Shaping a nanobody against DGCR6

The helical surface of DGCR6 poses a problem of mixed chemistry: leucines, valines and a methionine lie among charged side chains. A binder must cover the greasy patches without burying charges that have no partner.

The target is protein DGCR6 from Amniota: MERFGGAGYEVAAAELSRQQERHYRLLSELQELVKALPSSCQQRLSYTTLSDLALALLDGTVFEIVQGLLEIQHLTEKNLYSQRLKLHSEHRGLKQELFHRHKEAQQCCRPHNLPLLRAAQQREMEAVEQRIREEQRMMDEKIVLELDQKVIDQQSTLEKAGVSGFYITTNPQELTLQMNLLELIRKLQQKESESEKAFS

The starting nanobody is: QVQLQESGGGLVQPGGSLRLSCAASGSDIIFLMLGWYRQVPGKERELVATITRSGTTNFADSARGRFTISRGNAKNTVYLQMNNLKPEDTAVYYCWSLDLSRLEPDTWGQGTQVTVSS

Predicted structure:
């Protein structure tokens, strides 16, 4: 059987027409959303790029992938930031305790011993501050490595899903464009949801 | 939402130096890529310098060797040190940030005027 029967042909033609209408609608909506972007971004988003993006969005799974990836990125950042805040809070407590200890010792110190006490206290404070700086530096390095890896995972996932405009890069202009594309996809998903409710 | 406030612009003679500062609020800059763009009236904004979250820098050819970009994470501030300034460096300089975890990824400051003339 090389050809569809009459009823089968009509069903296949109707489905193709619905997909063509959806592709055109998505492309039109993307073109409208692009107008709100900076002109430098608009210049980098060709008609072909937007058409390919609209094609990738037809089956709907890309919308769910994008939402999931953005949630993972957000939750990862929130968790790492919480760890950073806890460390900084512990460091503030350590410095406050040291300050109070130093003040109490100064009040109990004989005046002729005060210069030696202050010199020892200064050395102790400098040592604590050096430890604090190193611990904070190590925390920030961990955070940056984890966040940069999540961006790479996001780019790779979208590239493998066939979403136009995504590939592994660290170039700031390309990253800006990719993030604006994600925003467009999210805004388009919201418009699609509102349109379906209104039409229903 | 991050907010960016530039300062440090002004009038300077050719060969002089200026240091621009951009204070961020609403987010910690450790999470952001940061940079500086500039705009001459009638032209598009152009990249001057960027710095990644890990500290890797990139410069436009016109700025390379004369400008330095740095992060003051403790002060939540990014800096642009501009040396050996030329009349063609006259522009409005904009602080820029890129937040890779948010729907509106880039943010701009309001700009600070740099004028290089004798």
């Amino acid at each position: 059987m090389e050809r569809f029967g009459g009823a089968g042909y009509e069903v296949a033609a109707a489905e193709l027409s619905r997909q063509q209408e959806r592709h055109y609608r998505l492309l039109s909506e993307l073109q409208e959303l692009v107008k709100a972007l900076p002109s430098s971004c608009q210049q980098r988003l060709s008609y072909t790029t937007l058409s390919d993006l609209a094609l990738a969005l037809l089956d709907g799974t890309v919308f769910e992938i994008v939402q999931g990836l953005l949630e993972i990125q957000h939750l990862t950042e929130k968790n790492l930031y919480s760890q950073r805040l806890k460390l900084h809070s512990e460091h503030r407590g350590l410095k406050q305790e040291l300050f109070h200890r130093h003040k109490e010792a100064q009040q109990c110190c004989r005046p002729h011993n005060l210069p030696l006490l202050r010199a020892a206290q200064q050395r102790e404070m400098e040592a604590v501050e050096q430890r604090i700086r190193e611990e904070q530096r190590m925390m920030d390095e961990k955070i940056v490595l984890e966040l940069d890896q999540k961006v790479i995972d996001q780019q790779s996932t979208l590239e493998k899903a066939g979403v136009s405009g995504f590939y592994i890069t660290t170039n700031p202009q390309e990253l800006t464009l990719q993030m604006n594309l994600l925003e467009l996809i999210r805004k388009l998903q919201q418009k699609e949801s509102e349109s379906e409710k209104a039409f229903s | 939402q991050v907010q960016l406030q530039e300062s440090g612009g002004g009038l300077v003679q050719p060969g002089g130096s200026l240091r621009l500062s951009c204070a961020a609020s609403g987010s910690d800059i450790i999470f952001l890529m940061l940079g500086w763009y500039r705009q001459v009236p009638g032209k598009e904004r152009e990249l001057v310098a960027t710095i990644t979250r890990s500290g890797t820098t990139n410069f436009a050819d016109s700025a390379r060797g004369r400008f330095t970009i740095s992060r003051g994470n403790a002060k939540n501030t990014v800096y642009l040190q501009m040396n050996n300034l030329k009349p063609e460096d006259t522009a409005v300089y904009y602080c820029w940030s890129l937040d890779l975890s948010r729907l509106e990824p880039d943010t701009w400051g309001q700009g600070t005027q740099v004028t290089v003339s004798s």

All structures and outcomes here are computed predictions, untested by experiment. Numbering is sequential along each chain and follows no antibody scheme. Changes are always in the binder, whose binding loops are CDR1, CDR2 and CDR3. Each mutant is compared with the baseline, the best design so far, and its changes are kept only if it does better.

1. Q: Binder I30 rests against target R84, D140 and I143, F31 against target E77, Y81 and L147, and S101 hydrogen-bonds to target E77. What does I30L/F31Y/S101D do? A: It is predicted to destabilize the complex greatly. No reliable binding geometry emerges. Aspartate may repel E77, but its effect is not isolated.

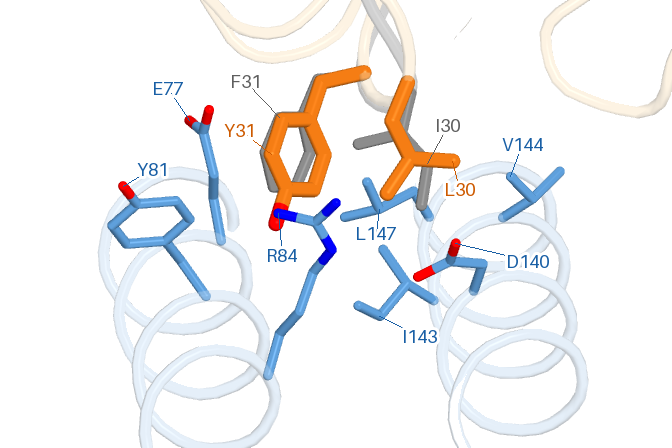
F31Y and I30L, old side chains gray and new ones orange, with target Y81, R84 and I143 in blue. These views use one predicted model apiece and draw its polar contacts as dashes; the text follows the consensus of the predictions, so the two can differ.

2. Q: In CDR2, R53 lies along target V144 and L147 and forms a salt bridge with D148; in CDR3, D106 touches target T176. How does R53L/D106S fare? A: Strong destabilization is predicted. The binder's placement becomes uncertain, plausibly because leucine cannot pair with D148.

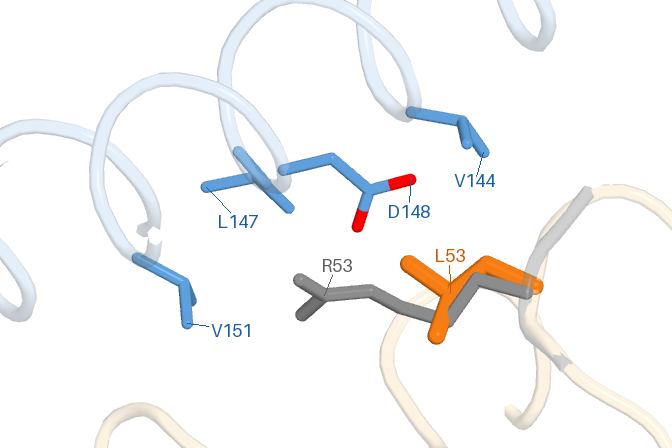
R53L overlaid on the baseline pose, near target V144, L147 and D148.

3. Q: Binder I30 sits by target R84, D140 and I143, and S101 bonds to target E77. What follows from I30R/S101G? A: The pair is predicted to destabilize the complex. New contacts cannot be trusted, though arginine might sit poorly beside the positive R84.

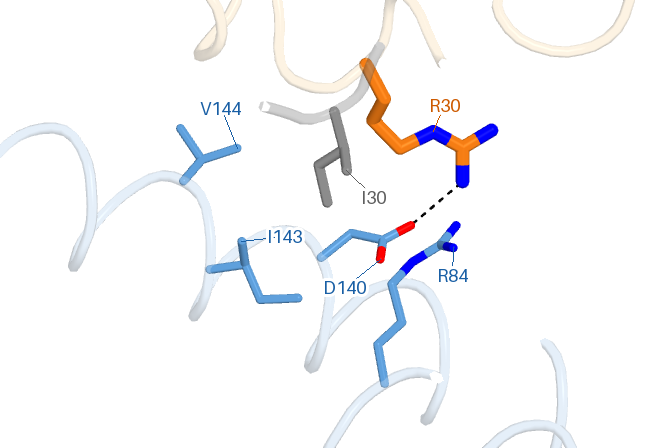
I30R beside target R84, D140 and I143.

4. Q: Binder F31 and R53 both touch target L147, while binder E104 lies near the similarly charged target E183. What about F31Y/R53L/E104H? A: The modelled complex is far less stable. It has no dependable arrangement; any relief of repulsion seems outweighed.

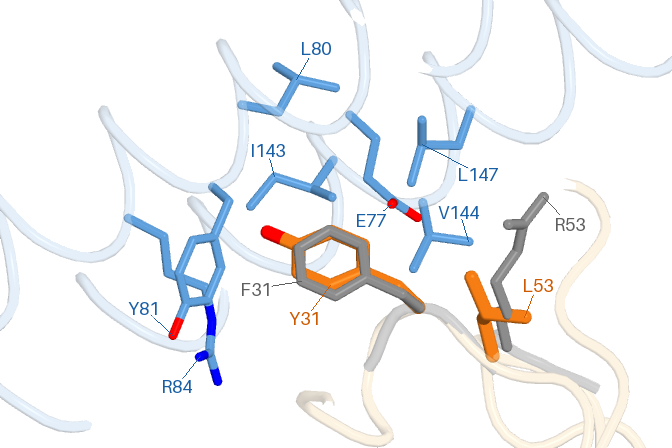
R53L and F31Y overlaid on the baseline pose, near target Y81, V144 and L147.

5. Q: Binder I30 contacts the patch around target I143, L100 covers target V151, L175 and M179, and P105 meets target M179 and N180. How does I30Y/L100M/P105Q compare? A: It is predicted to destabilize the complex severely. Without a trustworthy structure, the cause stays open.

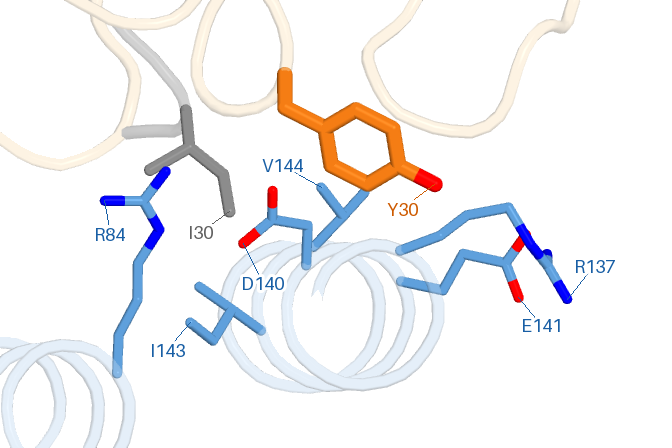
I30Y among target R84, D140, I143 and V144.

6. Q: Binder F31 leans on target E77, Y81 and L147, and L98 on target L175 and T176. What does F31M/L98F bring? A: Predicted stability falls sharply. The binder finds no clear position, suggesting that shape matters here as well as hydrophobicity.

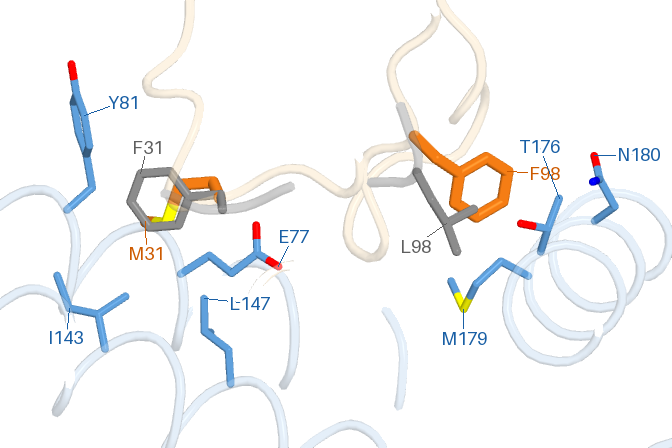
F31M and L98F with target Y81, L147, T176 and M179.

7. Q: Binder I30 touches target R84, D140 and I143, and L100 touches target V151, L175 and M179. What happens with I30L/L100R? A: It is predicted to stabilize the complex and becomes the baseline. Both positions keep their contacts. L30 adds target V144, while R100 hydrogen-bonds to target Q154 and Q178 and, through its backbone, Q73. Target E77 trades its bond to binder S101 for a salt bridge with binder R102. Arginine's carbon stem probably stands in for leucine while its tip reaches polar partners, though either change could supply the gain.

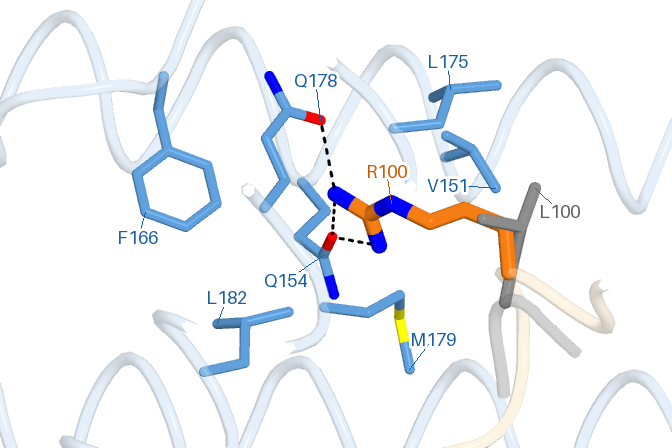
L100R with target V151, Q154, L175, Q178 and M179.

8. Q: Binder F31 contacts target E77, Y81, I143 and L147, L98 meets target L175, and L103 meets target L70, L182, E183 and R186. Where does F31Y/L98D/L103I lead? A: A large destabilization is predicted. No convincing interface forms. Burying aspartate against leucine is a likely cost, and every mutant containing F31Y has fared badly.

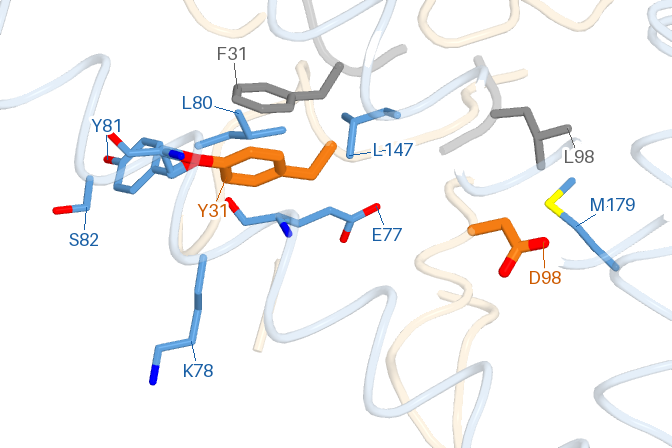
F31Y and L98D near target E77, Y81, L147 and M179.

9. Q: Binder R100 bonds to target Q73, Q154 and Q178, while P105 now lacks a steady partner. What does R100P/P105T do? A: The complex is predicted to gain stability, and both changes are kept. P100 only grazes target V151 and M179, T105 makes no lasting contact, and binder S101 gains a hydrogen bond to target Q73. These contacts hardly explain the result; proline may favor a useful loop shape.

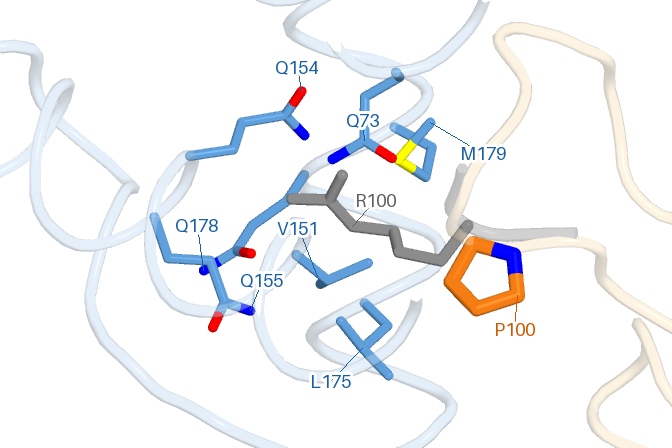
R100P near target Q73, V151, Q154 and M179.

10. Q: Binder R53 pairs with target D148, and P100 brushes target V151 and M179. How does R53K/P100S fare? A: It is predicted to destabilize the complex greatly. The geometry is unresolved. Lysine may not reproduce arginine's broad, flat tip, or serine may loosen CDR3.

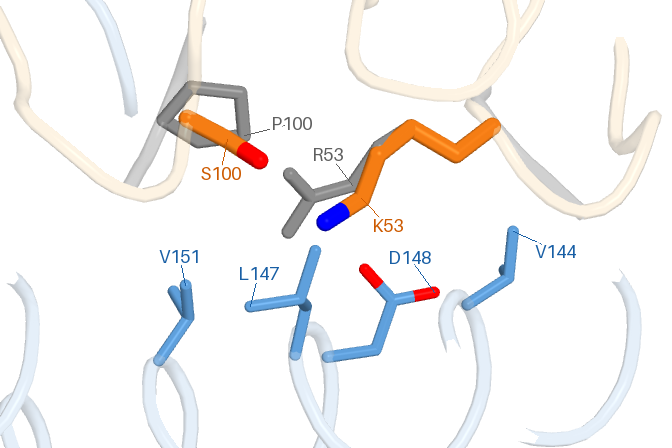
R53K and P100S overlaid on the baseline pose, near target D148 and V151.

11. Q: Binder T52 has no steady contact, S101 bonds to target Q73, and L103 touches target L70, M179, L182, E183 and R186. What comes of T52S/S101G/L103F? A: Stabilization is predicted, making this the baseline. F103 nestles among target V66, L69, L70, Q154, L182 and R186, with a backbone hydrogen bond to R186. S52 still has no steady partner, G101 makes only light contact, and binder D28 gains a hydrogen bond to target Y81. The ring plausibly fills this largely hydrophobic patch better, although it is not tested alone.

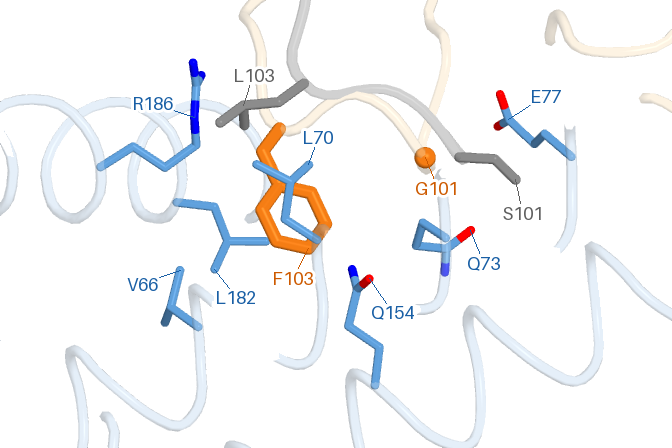
L103F and S101G with target V66, L70, Q73, L182 and R186.

12. Q: Binder R53 pairs with target D148, F103 fills the patch around target L70, and T105 now touches target C41 and hydrogen-bonds to R44, N180 and E183. What about R53Q/F103L/T105S? A: The modelled complex is strongly destabilized. Q53 loses the salt bridge, L103 misses target V66 and L69, and S105 holds no steady contact. Each loss may contribute.

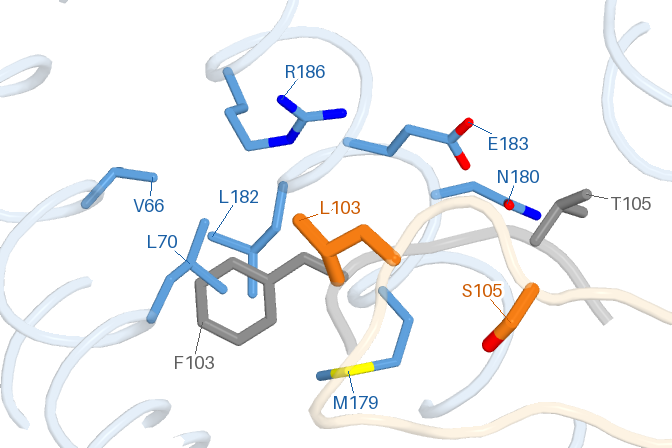
F103L and T105S with target V66, L70, N180 and E183.

13. Q: Binder R102 skims target L70 and R186, while D106 touches target T176 and forms a salt bridge with R44. How does R102G/D106L compare? A: It is predicted to destabilize the complex. G102 makes only glancing contacts and L106 none that persist, so the lost charge pair is a likely cause.

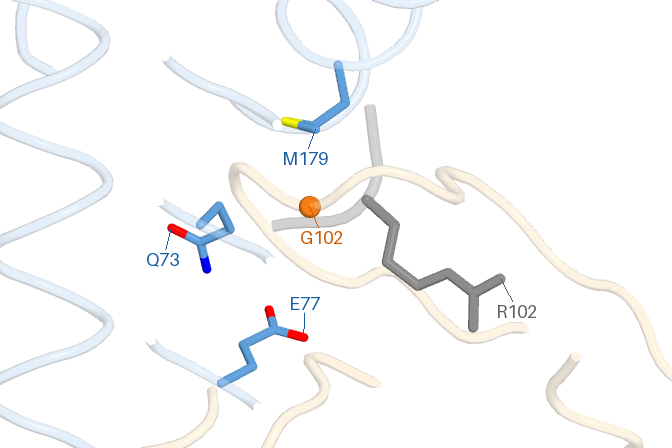
R102G near target Q73, E77 and M179.

14. Q: Binder R53 engages target V144, L147 and D148, and D99 sits near another acid, target E77. What does R53H/D99L do? A: Predicted stability drops steeply. H53 keeps V144 but loses L147 and only hydrogen-bonds to D148; L99 scarcely reaches target M179. Losing the salt bridge and packing probably outweighs any eased repulsion.

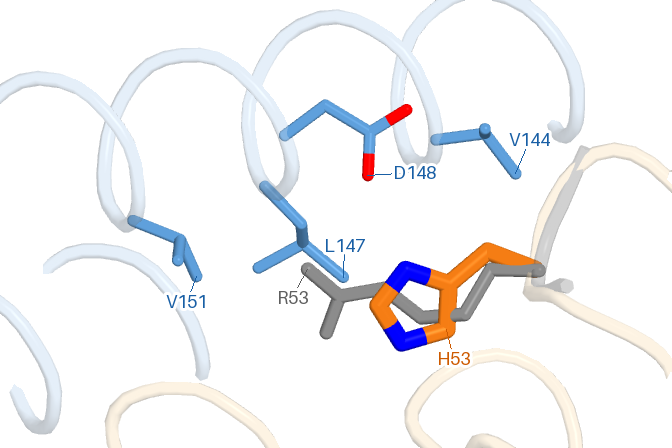
R53H beside target V144, L147 and D148.

15. Q: Binder L30 covers target R84, D140, I143 and V144, and F103 occupies the patch around target L70 and L182. What follows from L30R/F103P? A: It is predicted to destabilize the complex severely. No credible docking remains, perhaps because both hydrophobic contacts are disturbed at once.

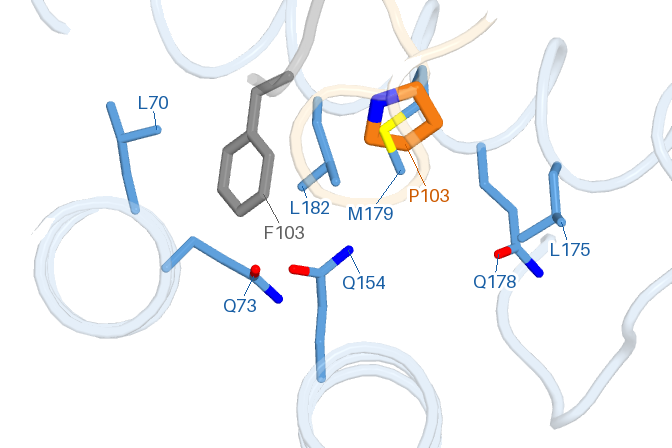
F103P overlaid on the baseline pose, near target L70, Q154 and L182.

16. Q: Binder S54 grazes target V144, and L98 rests on target L175, T176 and M179. How does S54G/L98N fare? A: Destabilization is predicted. G54 still grazes V144, but N98 loses L175 and only brushes the other two. A polar amide probably suits this greasy surface poorly.

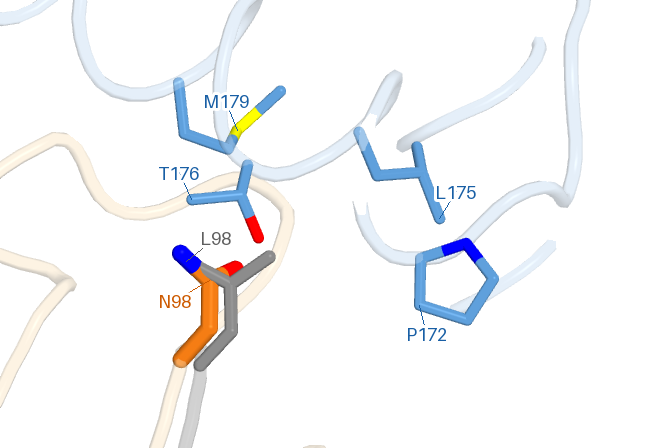
L98N with target L175, T176 and M179.

The best design is mutant 11, which carries I30L/T52S/L100P/S101G/L103F/P105T relative to the start and is predicted to form a far more stable complex.

Its sequence is: QVQLQESGGGLVQPGGSLRLSCAASGSDILFLMLGWYRQVPGKERELVATISRSGTTNFADSARGRFTISRGNAKNTVYLQMNNLKPEDTAVYYCWSLDPGRFETDTWGQGTQVTVSS

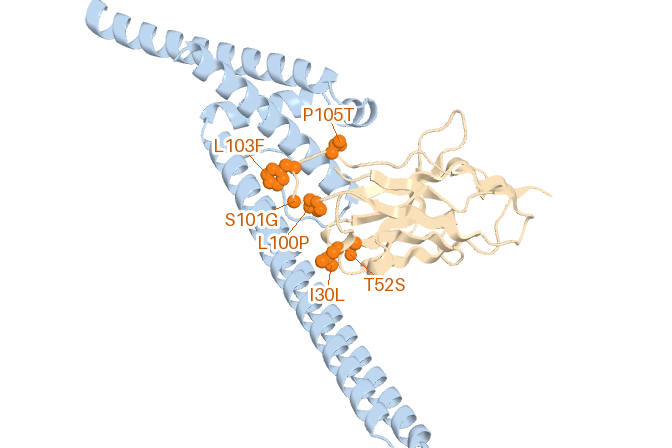
The final complex, target pale blue and binder pale orange, with side chains that differ from the start as orange spheres.

What does this target want? Because changes always come in groups, each preference is an inference. The predictions favor hydrophobic binder residues across the site: leucine at 30 against target I143 and V144, phenylalanine at 31 against target Y81 and L147, leucine at 98 against target L175 and M179, and phenylalanine at 103 among target V66, L69, L70 and L182. Binder M33, T50 and W96, never varied, cover target P172.

They also favor matched polar partners: binder R53 with target D148, binder D28 with target R84, and binder T105 and D106 with target R44. CDR3 accommodates proline at 100 and glycine at 101. They disfavor mutants that replace R53, F31 or D106, put arginine or tyrosine at 30, make 98 polar or aromatic, or shrink F103.